Student: Which surface of the target does this nanobody cover? The target is a DUF1870 domain-containing protein from Halomonadaceae.

Target sequence: MNAKELQALRKMLMLDVSEAAEIIGGVSKRSWQYWEAGRSPVPDDVEDKMLGLLTQRQYLMDEIEAKLDKEGDTISVPFYVHHAEFSEANPGKGILPWRISQSVAAELYANNLVNLK

Starting nanobody: AVQLQASGGGFVQPGGSLRLSCAASGFTDSITAVGWFRQAPGKEREFVSAITSLFGSTYYADSVKGRFTISRDNSKNTVYLQMNSLRAEDTATYYCAAGLVSRGPPTDESAYDYWGQGTQVTVSS

Structure prediction before any mutation:
Amino acid sequence: MNAKELQALRKMLMLDVSEAAEIIGGVSKRSWQYWEAGRSPVPDDVEDKMLGLLTQRQYLMDEIEAKLDKEGDTISVPFYVHHAEFSEANPGKGILPWRISQSVAAELYANNLVNLK
Amino acid sequence: AVQLQASGGGFVQPGGSLRLSCAASGFTDSITAVGWFRQAPGKEREFVSAITSLFGSTYYADSVKGRFTISRDNSKNTVYLQMNSLRAEDTATYYCAAGLVSRGPPTDESAYDYWGQGTQVTVSS
Repeated sequence: MNAKELQALRKMLMLDVSEAAEIIGGVSKRSWQYWEAGRSPVPDDVEDKMLGLLTQRQYLMDEIEAKLDKEGDTISVPFYVHHAEFSEANPGKGILPWRISQSVAAELYANNLVNLK
Repeated sequence: AVQLQASGGGFVQPGGSLRLSCAASGFTDSITAVGWFRQAPGKEREFVSAITSLFGSTYYADSVKGRFTISRDNSKNTVYLQMNSLRAEDTATYYCAAGLVSRGPPTDESAYDYWGQGTQVTVSS
């Protein structure tokens, strides 16, 4: 994984740099910025974690799309602007589930498959 | 590497219950799904159940829906398969498997990179 691929995937997952650095990298924001700038190589364990989150994102996409096929009408999916709203609706889930839920909801809306609520 | 240890198999009468365990060790932080598959003698290995790591979404083969329940412990390193109302056709070797960066659906063997040794379940009068 190169620097541009790392940045592109972080943005597709809707993670900010501080969230990615802490939760995925276990590093400072500055260290993560060095990876995205191409000043240091992306560690293999960070690449593996990023690819695993894309797998989790695809599983959520598939789950929601299966419900769309079953219902036949446009459904509404929640878009949690703030983590606190997500945490109330999804007790025990952290930042990564919240951000992936935002990423999936946005894509399905952009493809005219769902409304947001 | 991920190491998987399946346990909890045994002999049980029809209508009985068993609980299988799949203990994961090693590089477990990147596990995206844990699945159970089974293989009876002379048959192909078939999907039984799966659970995803981040969202905890559960999947079941039609033949086991309503009888089997997949779950995991608080540490997320052990996955359980509670098997109730067991039938003779449930007799098989049960394998647990873990996926890391696989892009296949959780119901497909292609989603899984690491496989346990298996545990025998025998349902007989």

Tutor: It covers a mostly helical surface, including Gln56, Tyr59 and Glu63 beside the nonpolar Leu60, Pro97 and Ile100. Numbering is sequential along each chain, without an antibody scheme. All structures and binding changes here come from computation, not experiment.

Student: What does L54I+G104Y do in the first round?

Tutor: Predicted affinity is about the same, so the start remains the current lead. In CDR2, Ile54 keeps the backbone hydrogen bond to target Gln56 but loses contact with target Leu96. In CDR3, Tyr104 gains a backbone hydrogen bond to target Tyr59.

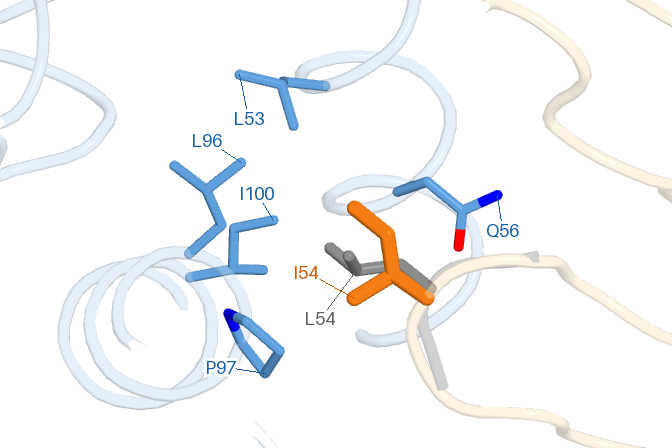
L54I is shown near target Gln56, Leu96 and Pro97, with the old side chain gray, the new one orange and target residues blue. The close-ups each come from a single predicted structure, whose polar contacts are dashed; only those that persist from model to model count as bonds in the text.

Student: And S53T+G104S?

Tutor: That scores far below the current lead. Binder Ser53 and Gly104 only graze target Gln56 and Tyr59, respectively, and the variant cannot be placed reliably, so contacts don't explain the drop.

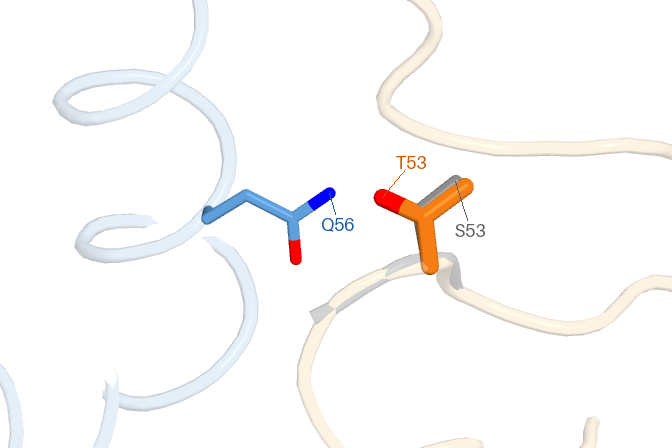
S53T is shown beside target Gln56, overlaid on the earlier pose.

Student: What about L54I alone?

Tutor: It is predicted to impair binding. Leu54 rests against target Gln56, Leu96 and Pro97, while the variant's pose is uncertain. Isoleucine's branching near the backbone may fit poorly, and Tyr104 may compensate in the first round.

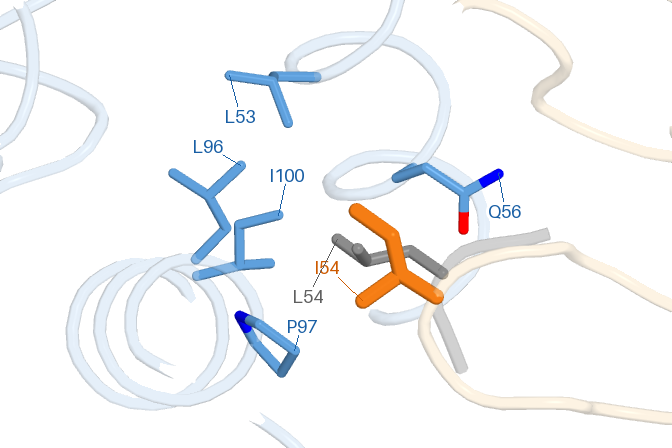
L54I is shown with target Gln56, Leu96 and Pro97.

Student: How does F55W fare, next door?

Tutor: Predicted affinity is lower. Phe55 lies against target Leu60, Pro97 and Ile100, with a backbone hydrogen bond to target Lys93. Tryptophan yields no dependable pose; perhaps its larger ring crowds this hydrophobic patch.

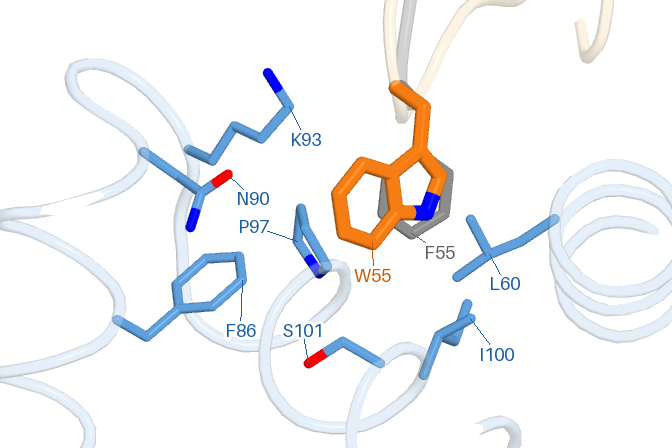
F55W is shown among target Leu60, Lys93, Pro97 and Ile100.

Student: What comes of L54M+S57R?

Tutor: It scores about level with the current lead and isn't kept. Flexible Met54 retains leucine's contacts and reaches target Ile100. Arg57, also in CDR2, trades serine's hydrogen bond to target Glu63 for packing there and a bond to the target's Asp62 backbone. Binder Val101 moves from target Leu51 to Asp48, and binder Arg103 meets the target's own Leu54. Gains and losses may cancel.

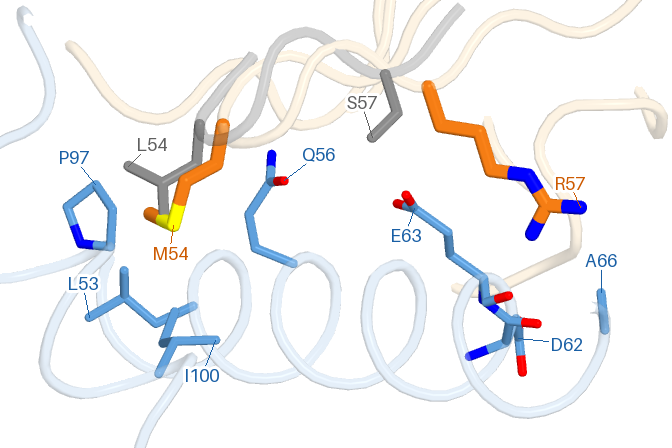
L54M+S57R is shown with target Gln56, Asp62, Glu63 and Ile100.

Student: And T52K?

Tutor: It is predicted to bind far worse. Thr52 in CDR2 sits against target Tyr59, and the lysine variant has no trustworthy placement. A long, charged side chain probably suits that spot poorly.

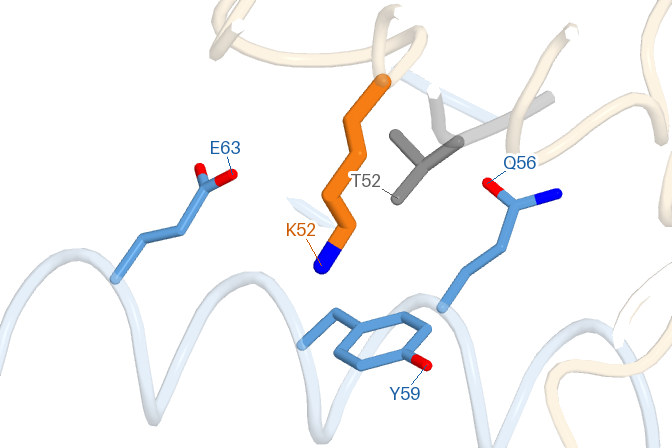
T52K is shown near target Gln56, Tyr59 and Glu63.

Student: What about S53T+P106I?

Tutor: Predicted affinity is higher, making this the current lead. Thr53 hydrogen-bonds to target Gln56, which serine hardly reaches, and Ile106 in CDR3 takes over proline's packing against target Tyr59. The binder's own Tyr59 gains a hydrogen bond to that target tyrosine's backbone, while binder Leu54 loses its backbone bond to Gln56. Neither replacement can be credited alone, and S53T also belongs to the much poorer pair with G104S.

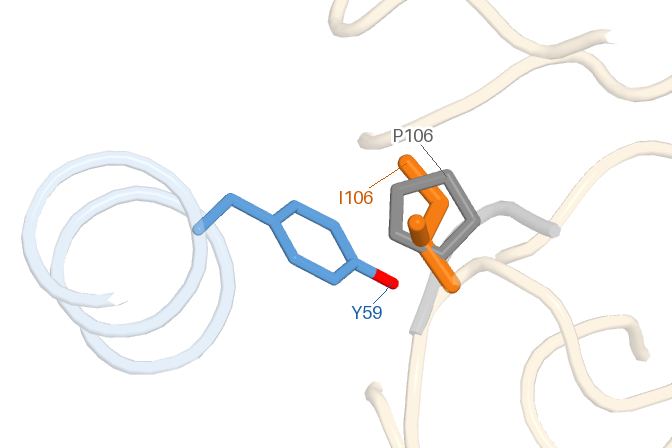
P106I is shown beside target Tyr59.

Student: How does T53N+F55K compare?

Tutor: It scores far below the current lead, with no reliable pose. It alters both Thr53, bonded to target Gln56, and Phe55, packed against target Leu60, Pro97 and Ile100. Charge on that nonpolar patch is a plausible cost, but the effects aren't separated.

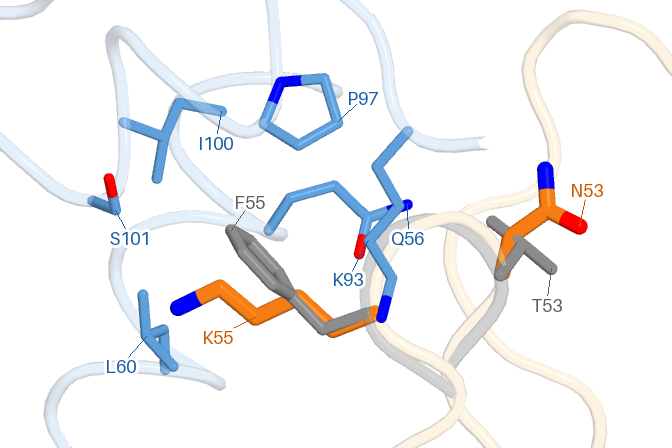
T53N+F55K is overlaid on the earlier pose, near target Gln56, Leu60, Pro97 and Ile100.

Student: And Y59F+L100R?

Tutor: The pair is predicted to improve binding and is carried forward. Without the hydroxyl, CDR2's Phe59 gives up the bond to the target backbone and lies against target Asp62 and Glu63. In CDR3, Leu100 only skims target Gly52 and Thr55, whereas positive Arg100 forms a salt bridge with target Asp48. Either change might outweigh the packing lost by binder Ala33 and Ser102.

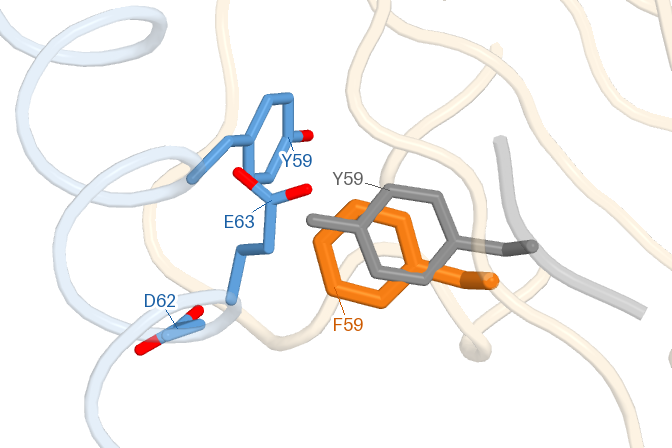
The binder's Y59F is shown with target Tyr59, Asp62 and Glu63.

Student: What does L54Y+F59W do?

Tutor: Predicted affinity is much lower. The pose shifts: Tyr54 keeps target Gln56 but loses Pro97, and Trp59 keeps target Glu63 but loses Asp62. The combined bulk may push the nanobody out of position.

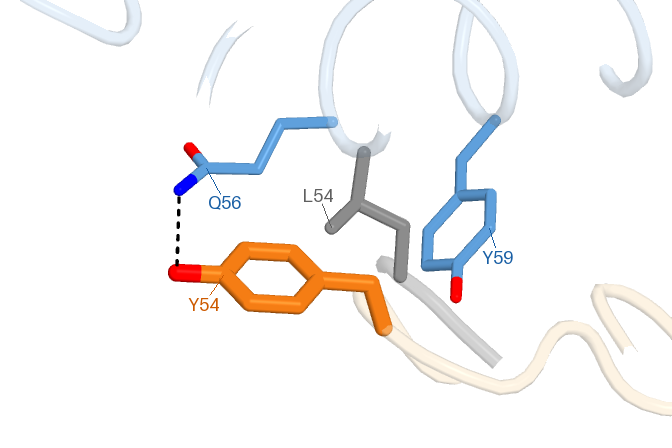
L54Y is shown near target Gln56 and Tyr59, with the old binder overlaid on the new pose.

Student: And L54H+I106L?

Tutor: That variant is predicted to bind far worse, and its placement is unresolved. In the current lead, Leu54 contacts target Gln56 and Pro97, and Ile106 contacts target Tyr59. Histidine's polarity or leucine's different branching could disturb that packing.

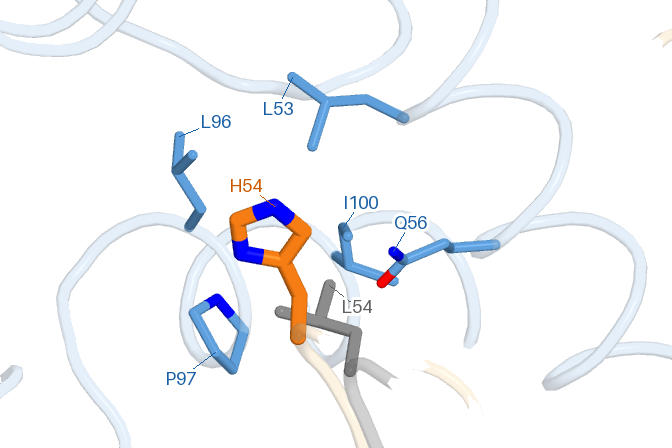
L54H is shown with target Gln56, Leu96 and Pro97.

Student: What about T32S+V101Q?

Tutor: Predicted affinity is essentially unchanged, so the current lead stays. Thr32 in CDR1 touches target Gly52, Thr55 and Gln56; the smaller serine keeps only Gln56. Gln101 meets target Leu51, as valine does.

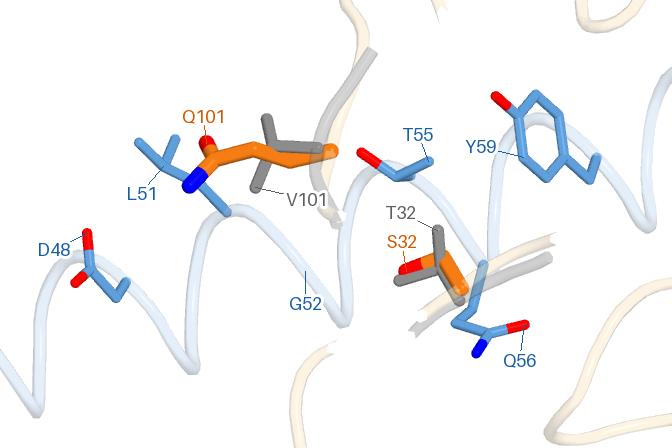
T32S+V101Q is shown with target Leu51, Gly52, Thr55 and Gln56.

Student: How does S57M fare?

Tutor: It is predicted to impair binding severely. Ser57 nestles against target Glu63 and hydrogen-bonds to it. No clear pose emerges with methionine, which cannot donate that bond. Since long, polar arginine is tolerated in an earlier pair, lost hydrogen bonding seems a likelier cause than size alone.

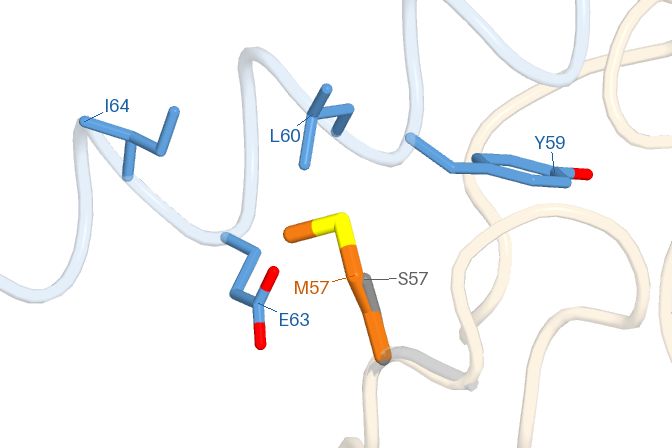
S57M is overlaid on the earlier pose, near target Tyr59, Leu60 and Glu63.

Student: And G104K?

Tutor: It scores above the current lead and takes its place. Like glycine, Lys104 scarcely touches target Tyr59, so its contacts don't explain the gain. Binder Ala33 regains packing against that tyrosine, and framework Lys65 approaches target Lys70, a potentially repulsive pairing. Replacing flexible glycine might steady CDR3.

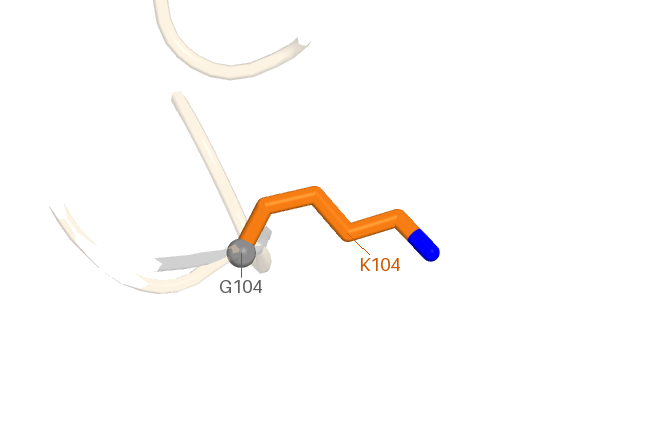
G104K is shown with no target residue close enough to draw.

Student: What comes of T52I+R100Y?

Tutor: Predicted affinity is far lower, with no dependable pose. In the current lead, Thr52 contacts target Tyr59, while Arg100 now only brushes target Gly52 and Thr55, so a broken salt bridge cannot be assumed. Both variants enlarging position 52 fare badly, hinting at limited room, though Tyr100 may contribute here.

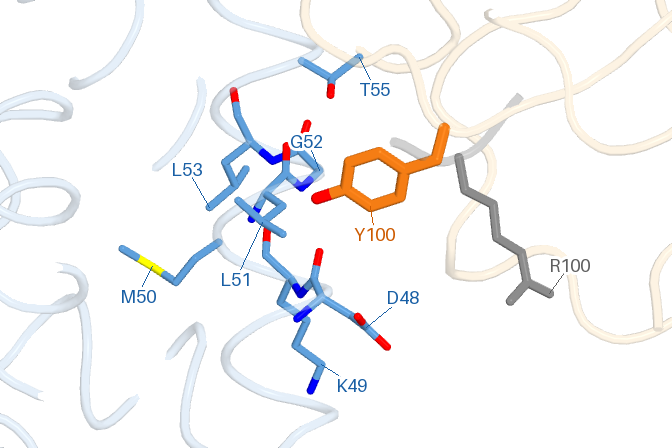
R100Y is overlaid on the earlier pose, near target Asp48, Gly52 and Thr55.

Student: What about L54Y alone?

Tutor: It is predicted to bind worse. Tyr54 adds target Leu53, Leu96 and Ile100 to leucine's contacts with Gln56 and Pro97, and binder Phe55 reaches target Ser101. Those additions don't explain the decline; accommodating a large ring and its hydroxyl may cost more than they return.

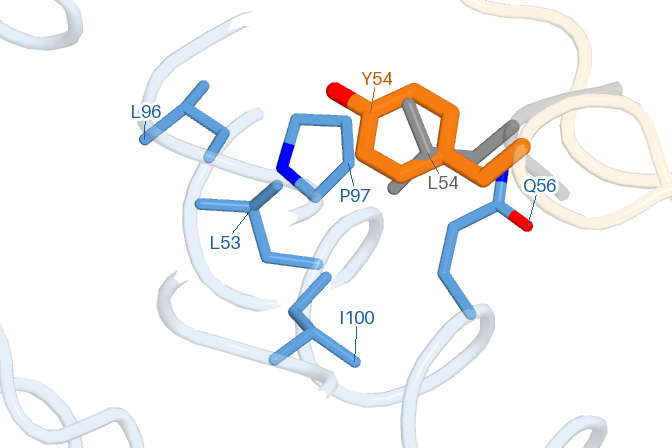
L54Y is shown among target Leu53, Gln56, Leu96, Pro97 and Ile100.

Student: And T32N?

Tutor: It scores below the current lead. Asn32 gains backbone and side-chain hydrogen bonds to target Gln56 but loses threonine's contact with target Thr55. Serine also loses that contact in a neutral pair, so the cost may instead lie in stripping water from asparagine's larger amide.

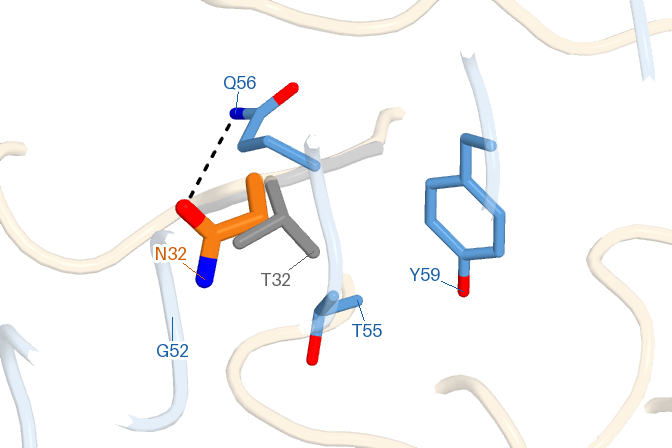
T32N is shown with target Gly52, Thr55 and Gln56.

Student: Which design is best overall?

Tutor: The one carrying S53T+Y59F+L100R+G104K+P106I. Its predicted affinity is far higher than the start's, and its interface is modelled with confidence.

Its sequence: AVQLQASGGGFVQPGGSLRLSCAASGFTDSITAVGWFRQAPGKEREFVSAITTLFGSTFYADSVKGRFTISRDNSKNTVYLQMNSLRAEDTATYYCAAGRVSRKPITDESAYDYWGQGTQVTVSS

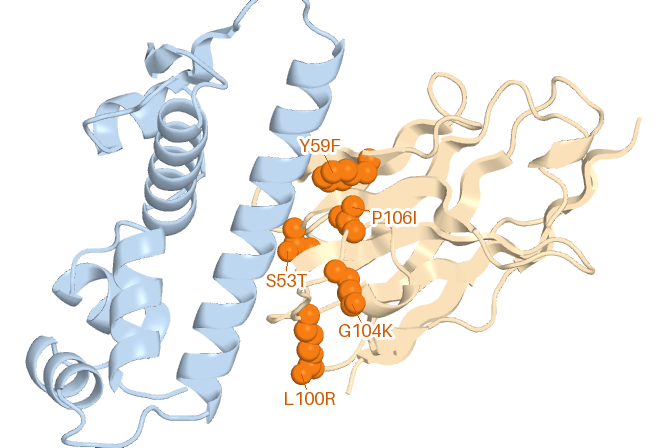
The whole final complex is shown with the target pale blue, the binder pale orange and side chains differing from the start as orange spheres.

Student: So what does this target want from a binder?

Tutor: The predictions favor closely fitted hydrophobic side chains in CDR2: Leu54 against target Gln56 and Pro97, and Phe55 against target Leu60, Pro97 and Ile100. Around these they favor small polar residues, with Thr52 against target Tyr59, Thr53 bonding to target Gln56, Ser57 bonding to target Glu63, and CDR1's Thr32 over target Gly52, Thr55 and Gln56.

Binder Ala33 and Ile106 add packing on target Tyr59, Phe59 on target Asp62 and Glu63, and Val101 on target Leu51, while Ser102's backbone bonds to target Thr55. In the binder, Lys104 is favored on its own, whereas Thr53 with Ile106 and Phe59 with Arg100 are supported only as pairs.

The predictions argue against larger residues at binder position 52, isoleucine or rings at 54, tryptophan and possibly charge at 55, methionine at 57 and asparagine at 32. They appear to favor a good fit over extra contacts alone.